Scientist: How does a binder grip a surface where hydrophobic side chains lie among so many acidic ones? That is the problem at this mostly helical site on a PqqD family protein from a Flavobacteriaceae bacterium.

The target sequence is: MNKITKIKITKEEYKNISKYTAIPIGIVFLEEKKGCYLQGNKEDFEKLLDKLSNYFVEHGTDKKEEINAIGYNIERLIDKLSIIYDEN

The starting nanobody is: EVQLVESGGGLVQPGGSLRLSCAASGRTSSIFYMGWYRQAPGKGRELVAGIITKYDLTGYADSVKGRFTISRDNAKNTLYLQMNSLRPEDTAVYYCAFYERLGPGNGLGSIVYWGQGTLVTVSS

The two are predicted to dock like this:
Amino acid sequence: MNKITKIKITKEEYKNISKYTAIPIGIVFLEEKKGCYLQGNKEDFEKLLDKLSNYFVEHGTDKKEEINAIGYNIERLIDKLSIIYDEN
Amino acid sequence: EVQLVESGGGLVQPGGSLRLSCAASGRTSSIFYMGWYRQAPGKGRELVAGIITKYDLTGYADSVKGRFTISRDNAKNTLYLQMNSLRPEDTAVYYCAFYERLGPGNGLGSIVYWGQGTLVTVSS
Repeated sequence: MNKITKIKITKEEYKNISKYTAIPIGIVFLEEKKGCYLQGNKEDFEKLLDKLSNYFVEHGTDKKEEINAIGYNIERLIDKLSIIYDEN
Repeated sequence: EVQLVESGGGLVQPGGSLRLSCAASGRTSSIFYMGWYRQAPGKGRELVAGIITKYDLTGYADSVKGRFTISRDNAKNTLYLQMNSLRPEDTAVYYCAFYERLGPGNGLGSIVYWGQGTLVTVSS
């Protein structure tokens, strides 16, 4: 059963995700009066998380192997999107 | 403080396999990212693979995708690198790195801990 999850994000967060990776087709961006959301099933959000984690590994550290601004942005995005795993 | 010890390096023929281990001791509760890096003679240190501890999300350098697998054992505080289909260009000293978050949230920076390295030589 494909549970549909709606996750609140900012417009800037959506822009950053789109800059880092292609968003899976099953995830829809919604702009509503109360805010912006990503909506999709768990499987598609898992694909997005995998894409973001690979981008983190390849681009989230600088030449001194320290976490850079992209890395911190992705870490925050992963924290927000990982609520798909909180099924209690 | 976190202390890291790598093991599992050695001499292997092209096409062979090795499994590297990185055993951690000390306080690891604030570790949010772990990685393997390598440094070939006369070259800079480069990323090989990484794992984000939240849900063990992984990523790889293009040069090792499909051949190397990063994993960890939560109970033993040990990071692994399974290296298959080894090539001469994989010859390097391999280092593990653990990244500690310095406060609540990610805005306060991080500190990285390094192991001593383990040598992998791929040669016929």

Colleague: It has to cover the greasy patches while leaving charged groups with water or a polar partner. All the structures and binding effects here are computed rather than measured, so they may be mistaken. Numbering runs sequentially along each chain, with no antibody scheme, and the parent is always the best design so far.

Scientist: The binder's Tyr99, in CDR3, lies against target Glu65 and Ile67 and hydrogen-bonds to the Glu65 backbone. Is the Y99R variant predicted to bind less or more avidly than the parent?

Colleague: Much less avidly, and with no reliable placement on the target. Arginine may seem suited to a nearby glutamate, but it probably cannot reproduce the fit of the ring and its hydroxyl.

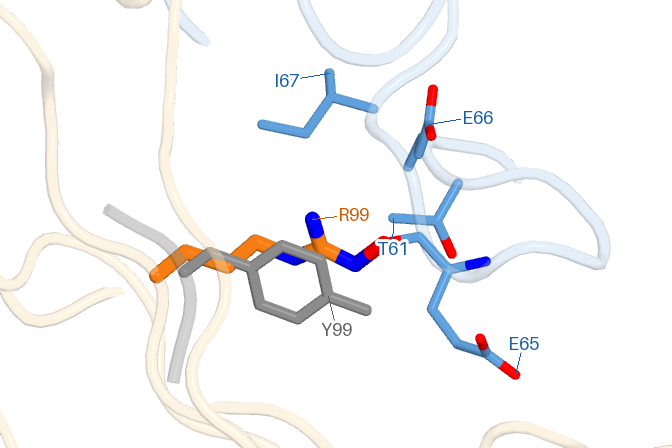
Y99R beside target Thr61, Glu65, Glu66 and Ile67, with the old side chain gray, the new one orange and target residues blue. Here and below, any dashes link polar atoms that lie close in one sampled model; a bond that most other predictions lack is treated as absent in the text.

Scientist: Ser110, also in CDR3, hydrogen-bonds through its backbone to target Tyr72. In which direction does S110R push binding?

Colleague: Downward, in the prediction. Arg110 rests on Tyr72 and forms a salt bridge with target Glu75, while binder Arg101 adds contacts with target Glu75 and Asp79. Those gains don't explain the loss, though confining and desolvating a long charged side chain may cost more than they repay.

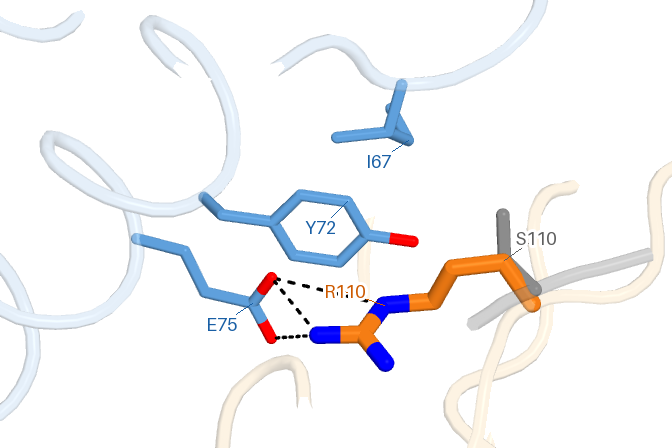
S110R with target Ile67, Tyr72 and Glu75.

Scientist: Phe32 in CDR1 touches target Ile67 and Glu75, and Asn106 in CDR3 hydrogen-bonds to target Tyr72 and Arg76. If we change both along with Tyr99, as F32Y, Y99K and N106K, does the binder hold on any differently?

Colleague: Yes, it is predicted to lose hold. Its position is too uncertain to read contacts from, and no single mutation can be blamed.

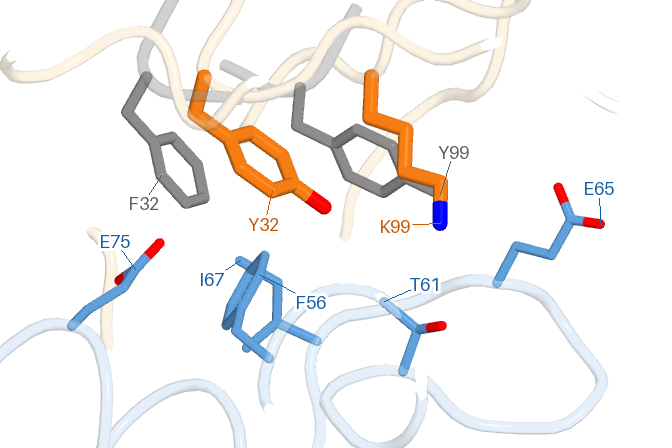
F32Y and Y99K near target Phe56, Glu65, Ile67 and Glu75.

Scientist: Y99H keeps a ring at the position facing target Glu65 and Ile67. Does it lose or gain affinity?

Colleague: It loses predicted affinity. His99 only grazes those residues, the hydrogen bond disappears, and binder Tyr33 loses contact with target Val57. The smaller ring probably lacks the reach.

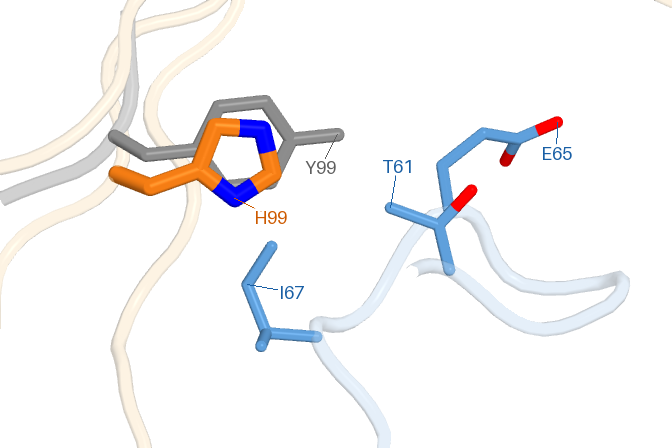
Y99H with target Thr61, Glu65 and Ile67.

Scientist: Take Y99K, N106D and S110I together, replacing CDR3 residues that contact target Glu65, Ile67, Tyr72 and Arg76. Would that variant bind less well than the parent?

Colleague: Yes, far less well by the prediction, and no trustworthy complex emerges. Disturbing several of the loop's attachments at once may be too much, but their effects can't be separated.

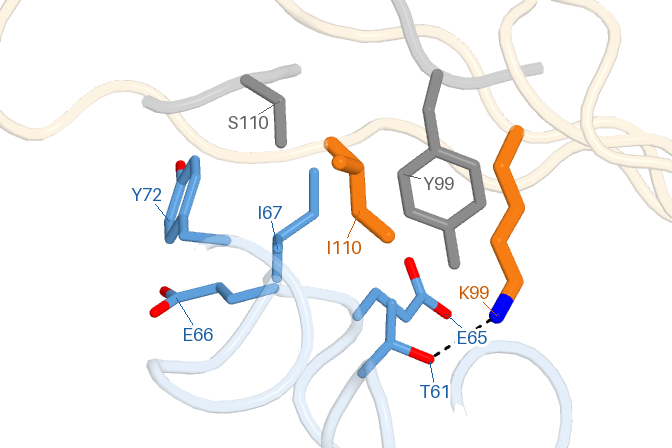
Y99K and S110I near target Glu65, Ile67 and Tyr72.

Scientist: Leu57 in CDR2 nestles against target Leu49 and Ile78. Does L57K bind less or more avidly?

Colleague: Less avidly, as modelled. Lys57 keeps Leu49, forms a salt bridge with target Asp50 and hydrogen-bonds to target Tyr85. But it gives up Ile78, and binder Tyr33 loses target Val57. I infer that hydrophobic coverage is worth more here than new polar bonds.

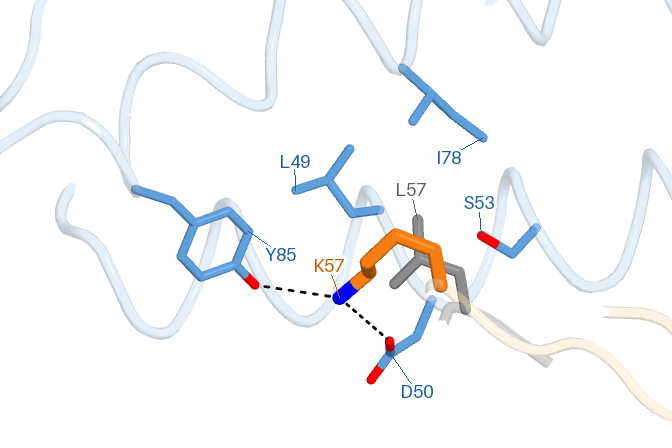
L57K among target Leu49, Asp50, Ser53, Ile78 and Tyr85.

Scientist: Y99F removes only the hydroxyl from the tyrosine that bonds to the target's Glu65 backbone. Which way does that push binding?

Colleague: The predicted direction is downward. Phe99 still meets target Ile67, but both it and binder Tyr37 lose contact with Glu65. Together with the histidine result, this suggests the position needs both the ring and a hydrogen-bond donor at its far end.

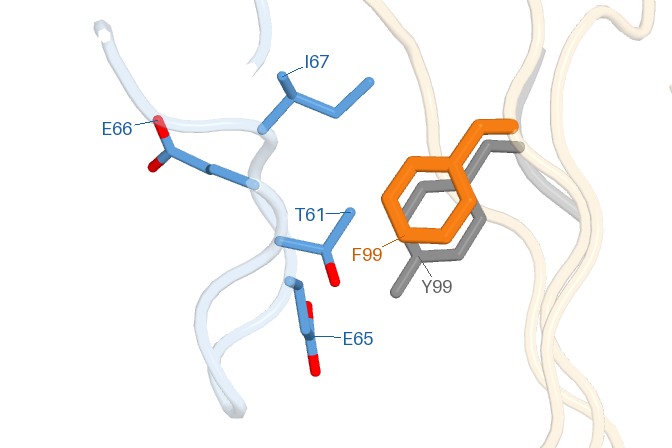
Y99F with target Thr61, Glu65, Glu66 and Ile67.

Scientist: Gly59 in CDR2 just brushes target Asn54 and Val57. If we swap in G59W, does the hold change?

Colleague: Yes, the computed hold weakens sharply, and the binder finds no dependable position. There is probably no room for an indole. Light contact from a glycine need not mean there is a cavity to fill.

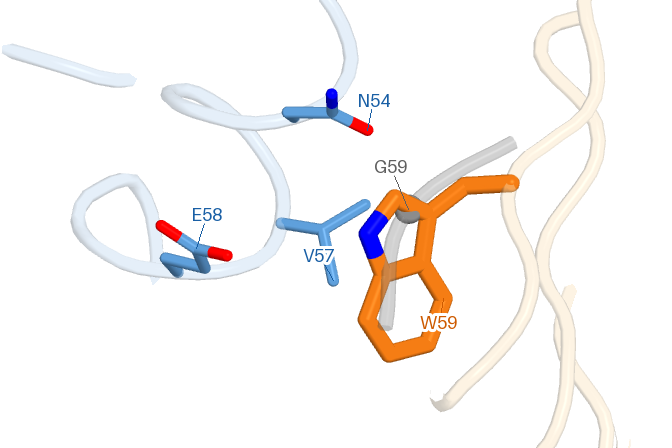
G59W beside target Asn54, Val57 and Glu58.

Scientist: Lys54 in CDR2 forms a salt bridge with target Asp79, while binder Phe32 and Tyr99 both touch target Ile67. Does combining F32K, K54H and Y99K lose or gain affinity?

Colleague: It is expected to lose a great deal, and its contacts can't be assigned with confidence. Trading two interface rings for lysines is a plausible cause, although nothing isolates that from the change at 54.

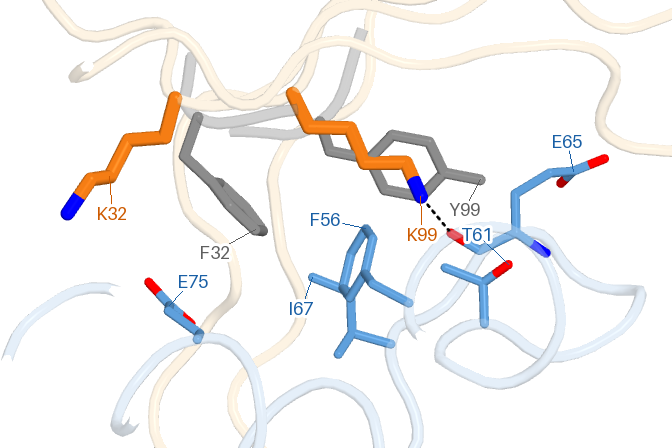
Y99K and F32K near target Phe56, Glu65, Ile67 and Glu75.

Scientist: Gly50 in CDR2 makes only glancing contact with target Val57. Would G50K bind less well than the parent?

Colleague: Yes, predicted binding is far weaker, with no convincing docked arrangement. Lysine likely forces both bulk and charge into a tight spot beside a hydrophobic residue.

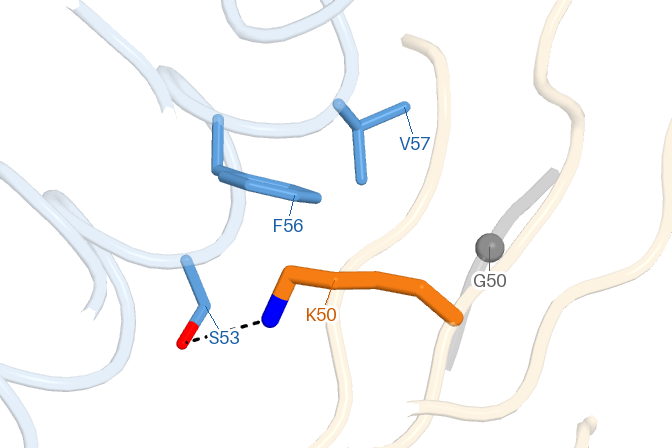
G50K with target Ser53, Phe56 and Val57.

Scientist: Tyr55 in CDR2 leans on target Ser82 and Tyr85 and hydrogen-bonds to target Asp86. Is Y55H a less or more avid binder?

Colleague: More avid, according to the prediction, so it becomes the parent. His55 retains only Tyr85, while binder Lys54 now presses against target Asp79. A smaller polar ring may let the loop settle better, but the contacts offer no clear explanation.

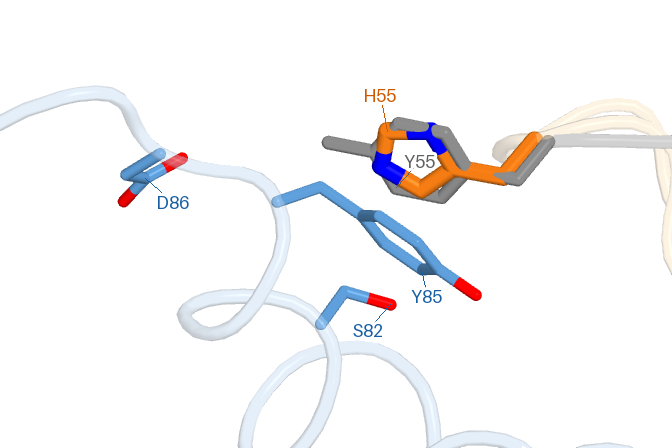
Y55H beside target Ser82, Tyr85 and Asp86.

Scientist: Leu108 in CDR3 has no lasting contact with the target. In which direction does L108P push binding?

Colleague: Nowhere much; predicted binding stays put, and so does the parent. Pro108 meets target Tyr72, and binder Asn106 adds hydrogen bonds to target Glu75 and Arg76, yet these extra contacts bring no evident benefit.

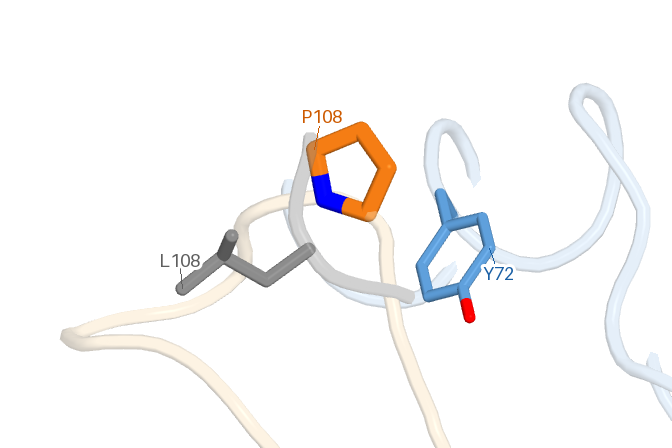
L108P near target Tyr72, with the old binder laid onto the new pose.

Scientist: Ser29 in CDR1 also lacks a steady target contact. Does the binder hold on any differently with S29D?

Colleague: Yes, it is predicted to hold on better, and S29D joins Y55H in the parent. Asp29 makes no steady contact either. Elsewhere, binder Arg45 reaches target Glu65, and the backbone of binder Asp62 bonds to target Glu58. Meanwhile binder Tyr33 loses target Val57, and binder Ile52 loses target Ser53 and Phe56. The effect seems indirect, and these exchanges don't establish a cause.

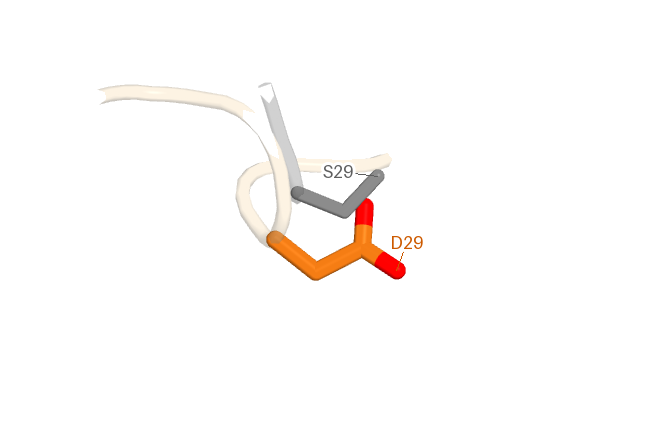
S29D, with no target residue close enough to be drawn.

Scientist: In this parent, Ser110 hydrogen-bonds to target Tyr72 through both backbone and side chain. Does S110I alone lose or gain affinity?

Colleague: It loses heavily in computed affinity, and the binding geometry becomes uncertain. Isoleucine removes the hydroxyl and branches close to the backbone, which might distort the loop.

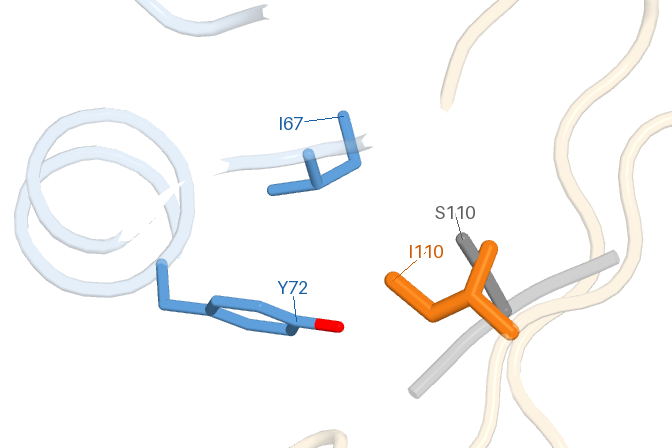
S110I with target Ile67 and Tyr72.

Scientist: Its neighbour Gly109 scarcely reaches target Tyr72. Would G109R bind less well than the parent?

Colleague: Yes, less well in the prediction. Arg109 still only skims Tyr72, and the contact changes that accompanied S29D are reversed. The arginine finds no partner, and the loop may depend on glycine's flexibility.

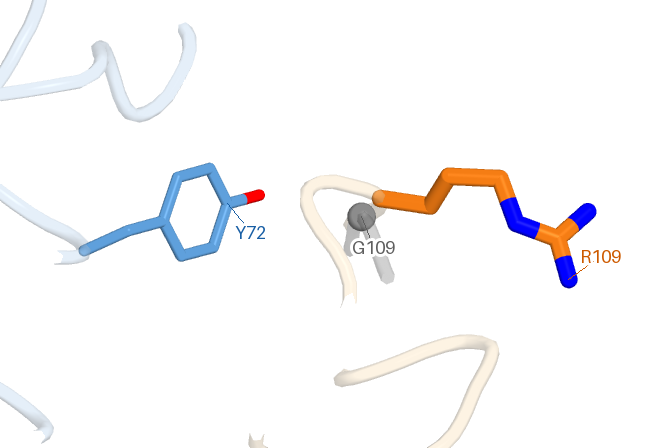
G109R beside target Tyr72.

Scientist: Thr58 in CDR2 now makes only faint contact with target Ser53 and Asn54. Does T58P bind less or more avidly?

Colleague: More avidly, as computed, and it is carried forward. The Pro58 backbone hydrogen-bonds to Ser53, as threonine's does in the starting design. Binder Ile52, His55 and Leu57 also gain packing against target Ile78, Ser82 and Ser53, respectively. Proline restricts the backbone, perhaps holding CDR2 in a shape that fits these helices.

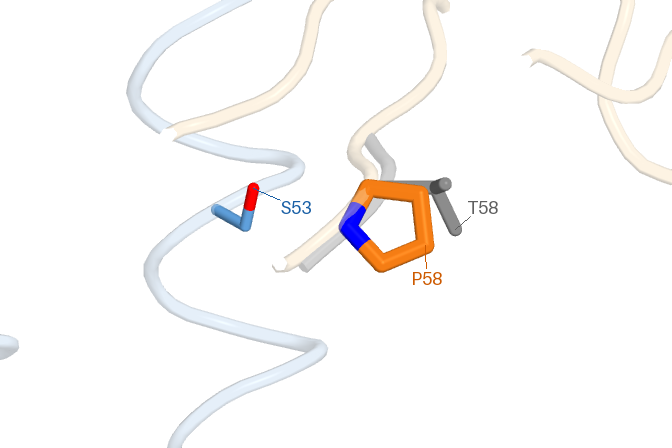
T58P with target Ser53.

Scientist: Leu108 still has no steady target contact in this new parent. Which way does L108P push binding here?

Colleague: Predicted binding again stays about level, so the parent keeps leucine. Pro108 rests on target Tyr72, and the backbone of binder Gly109 bonds to that same residue. The proline appears tolerated, with no clear advantage by itself.

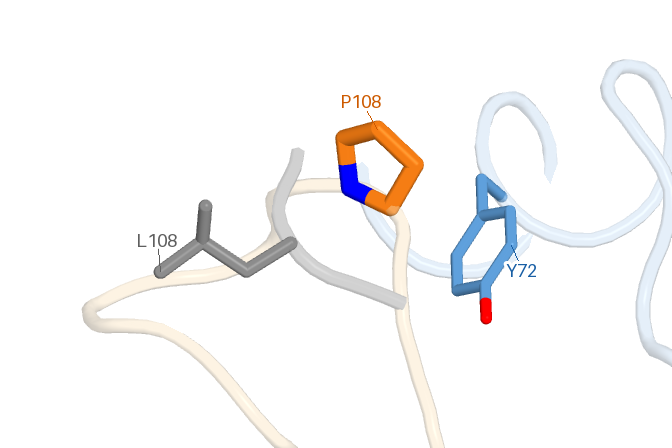
L108P and target Tyr72, with the old binder superimposed on the new pose.

Scientist: S110F puts a ring in place of the serine that hydrogen-bonds to target Tyr72. Does the hold change?

Colleague: Yes, the modelled hold weakens. Phe110 lies against target Glu66, Ile67 and Tyr72, but the hydrogen bonding is gone. Arginine, isoleucine and phenylalanine all fall short here, suggesting that a small polar residue fits best.

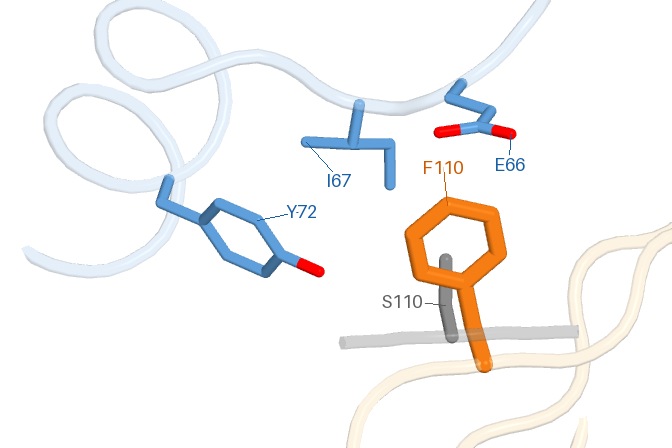
S110F among target Glu66, Ile67 and Tyr72.

Scientist: In CDR2, Ile52 touches target Ile78, and Leu57 touches target Leu49, Ser53 and Ile78. Binder Leu108 remains without a steady partner. Does combining I52F, L57I and L108P lose or gain affinity?

Colleague: It gains predicted affinity, and all three are kept. Phe52 spans target Ser53, Phe56, Glu75 and Ile78. Ile57 contacts target Leu49 and Tyr85 and bonds through its backbone to Ser53, while Pro108 meets target Tyr72. Among other shifts, binder His55 gains a hydrogen bond to target Asp86, and binder Lys54 loses its salt bridge with target Asp79. Since L108P alone changes little, better CDR2 packing is a plausible reason, but no one mutation can take the credit.

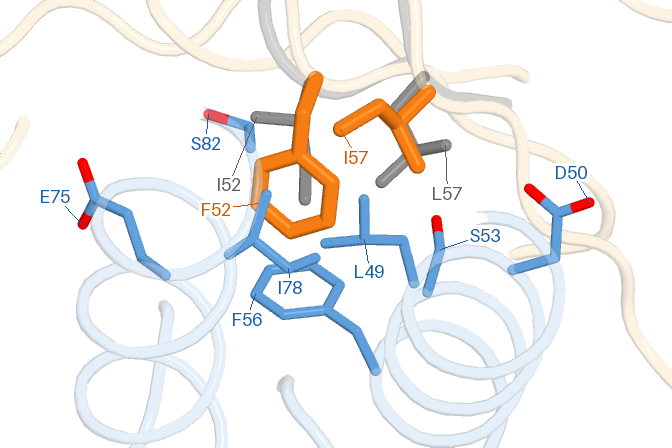
L57I and I52F among target residues including Leu49, Ser53, Phe56, Glu75 and Ile78.

Scientist: Which design comes out best overall?

Colleague: That one, carrying S29D, I52F, Y55H, L57I, T58P and L108P. It is predicted to bind far better than the starting nanobody, with a confidently modelled interface.

Its sequence is: EVQLVESGGGLVQPGGSLRLSCAASGRTDSIFYMGWYRQAPGKGRELVAGIFTKHDIPGYADSVKGRFTISRDNAKNTLYLQMNSLRPEDTAVYYCAFYERLGPGNGPGSIVYWGQGTLVTVSS

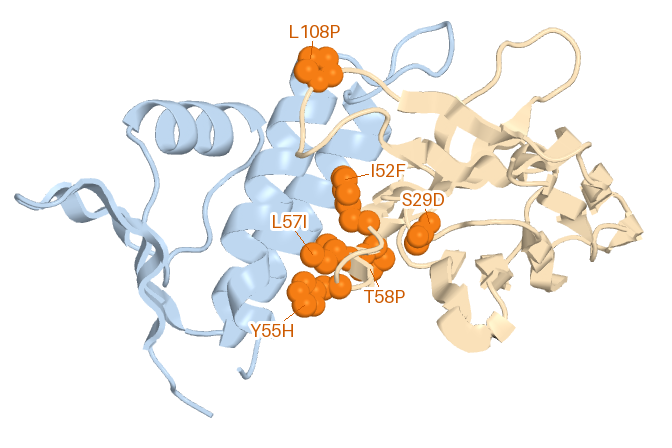
The whole final complex, with the target pale blue, the binder pale orange and side chains that differ from the start as orange spheres.

Scientist: So what does this target want from a binder?

Colleague: The predictions favor a CDR2 that covers target Leu49, Phe56 and Ile78 with hydrophobic side chains, here an aromatic at binder position 52 together with an aliphatic at 57. They also favor histidine at 55, proline at 58 and, for unclear reasons, aspartate at 29 in CDR1.

In CDR3, they favor tyrosine at 99, reaching target Ile67 and the Glu65 backbone, and serine at 110, bonding to target Tyr72. Binder Phe32, Arg101 and Asn106 gather around target Glu75, and framework residues Tyr37, Arg45 and Trp114 cover target Glu65, though none of these is tested alone.

They disfavor large side chains in place of binder glycines 50, 59 and 109, and they give no support to adding positive charge just because the site is acidic. Every variant that introduces lysine or arginine is predicted to bind less well, even when it forms a new salt bridge. Close fit and well-placed hydrogen bonds appear to matter more.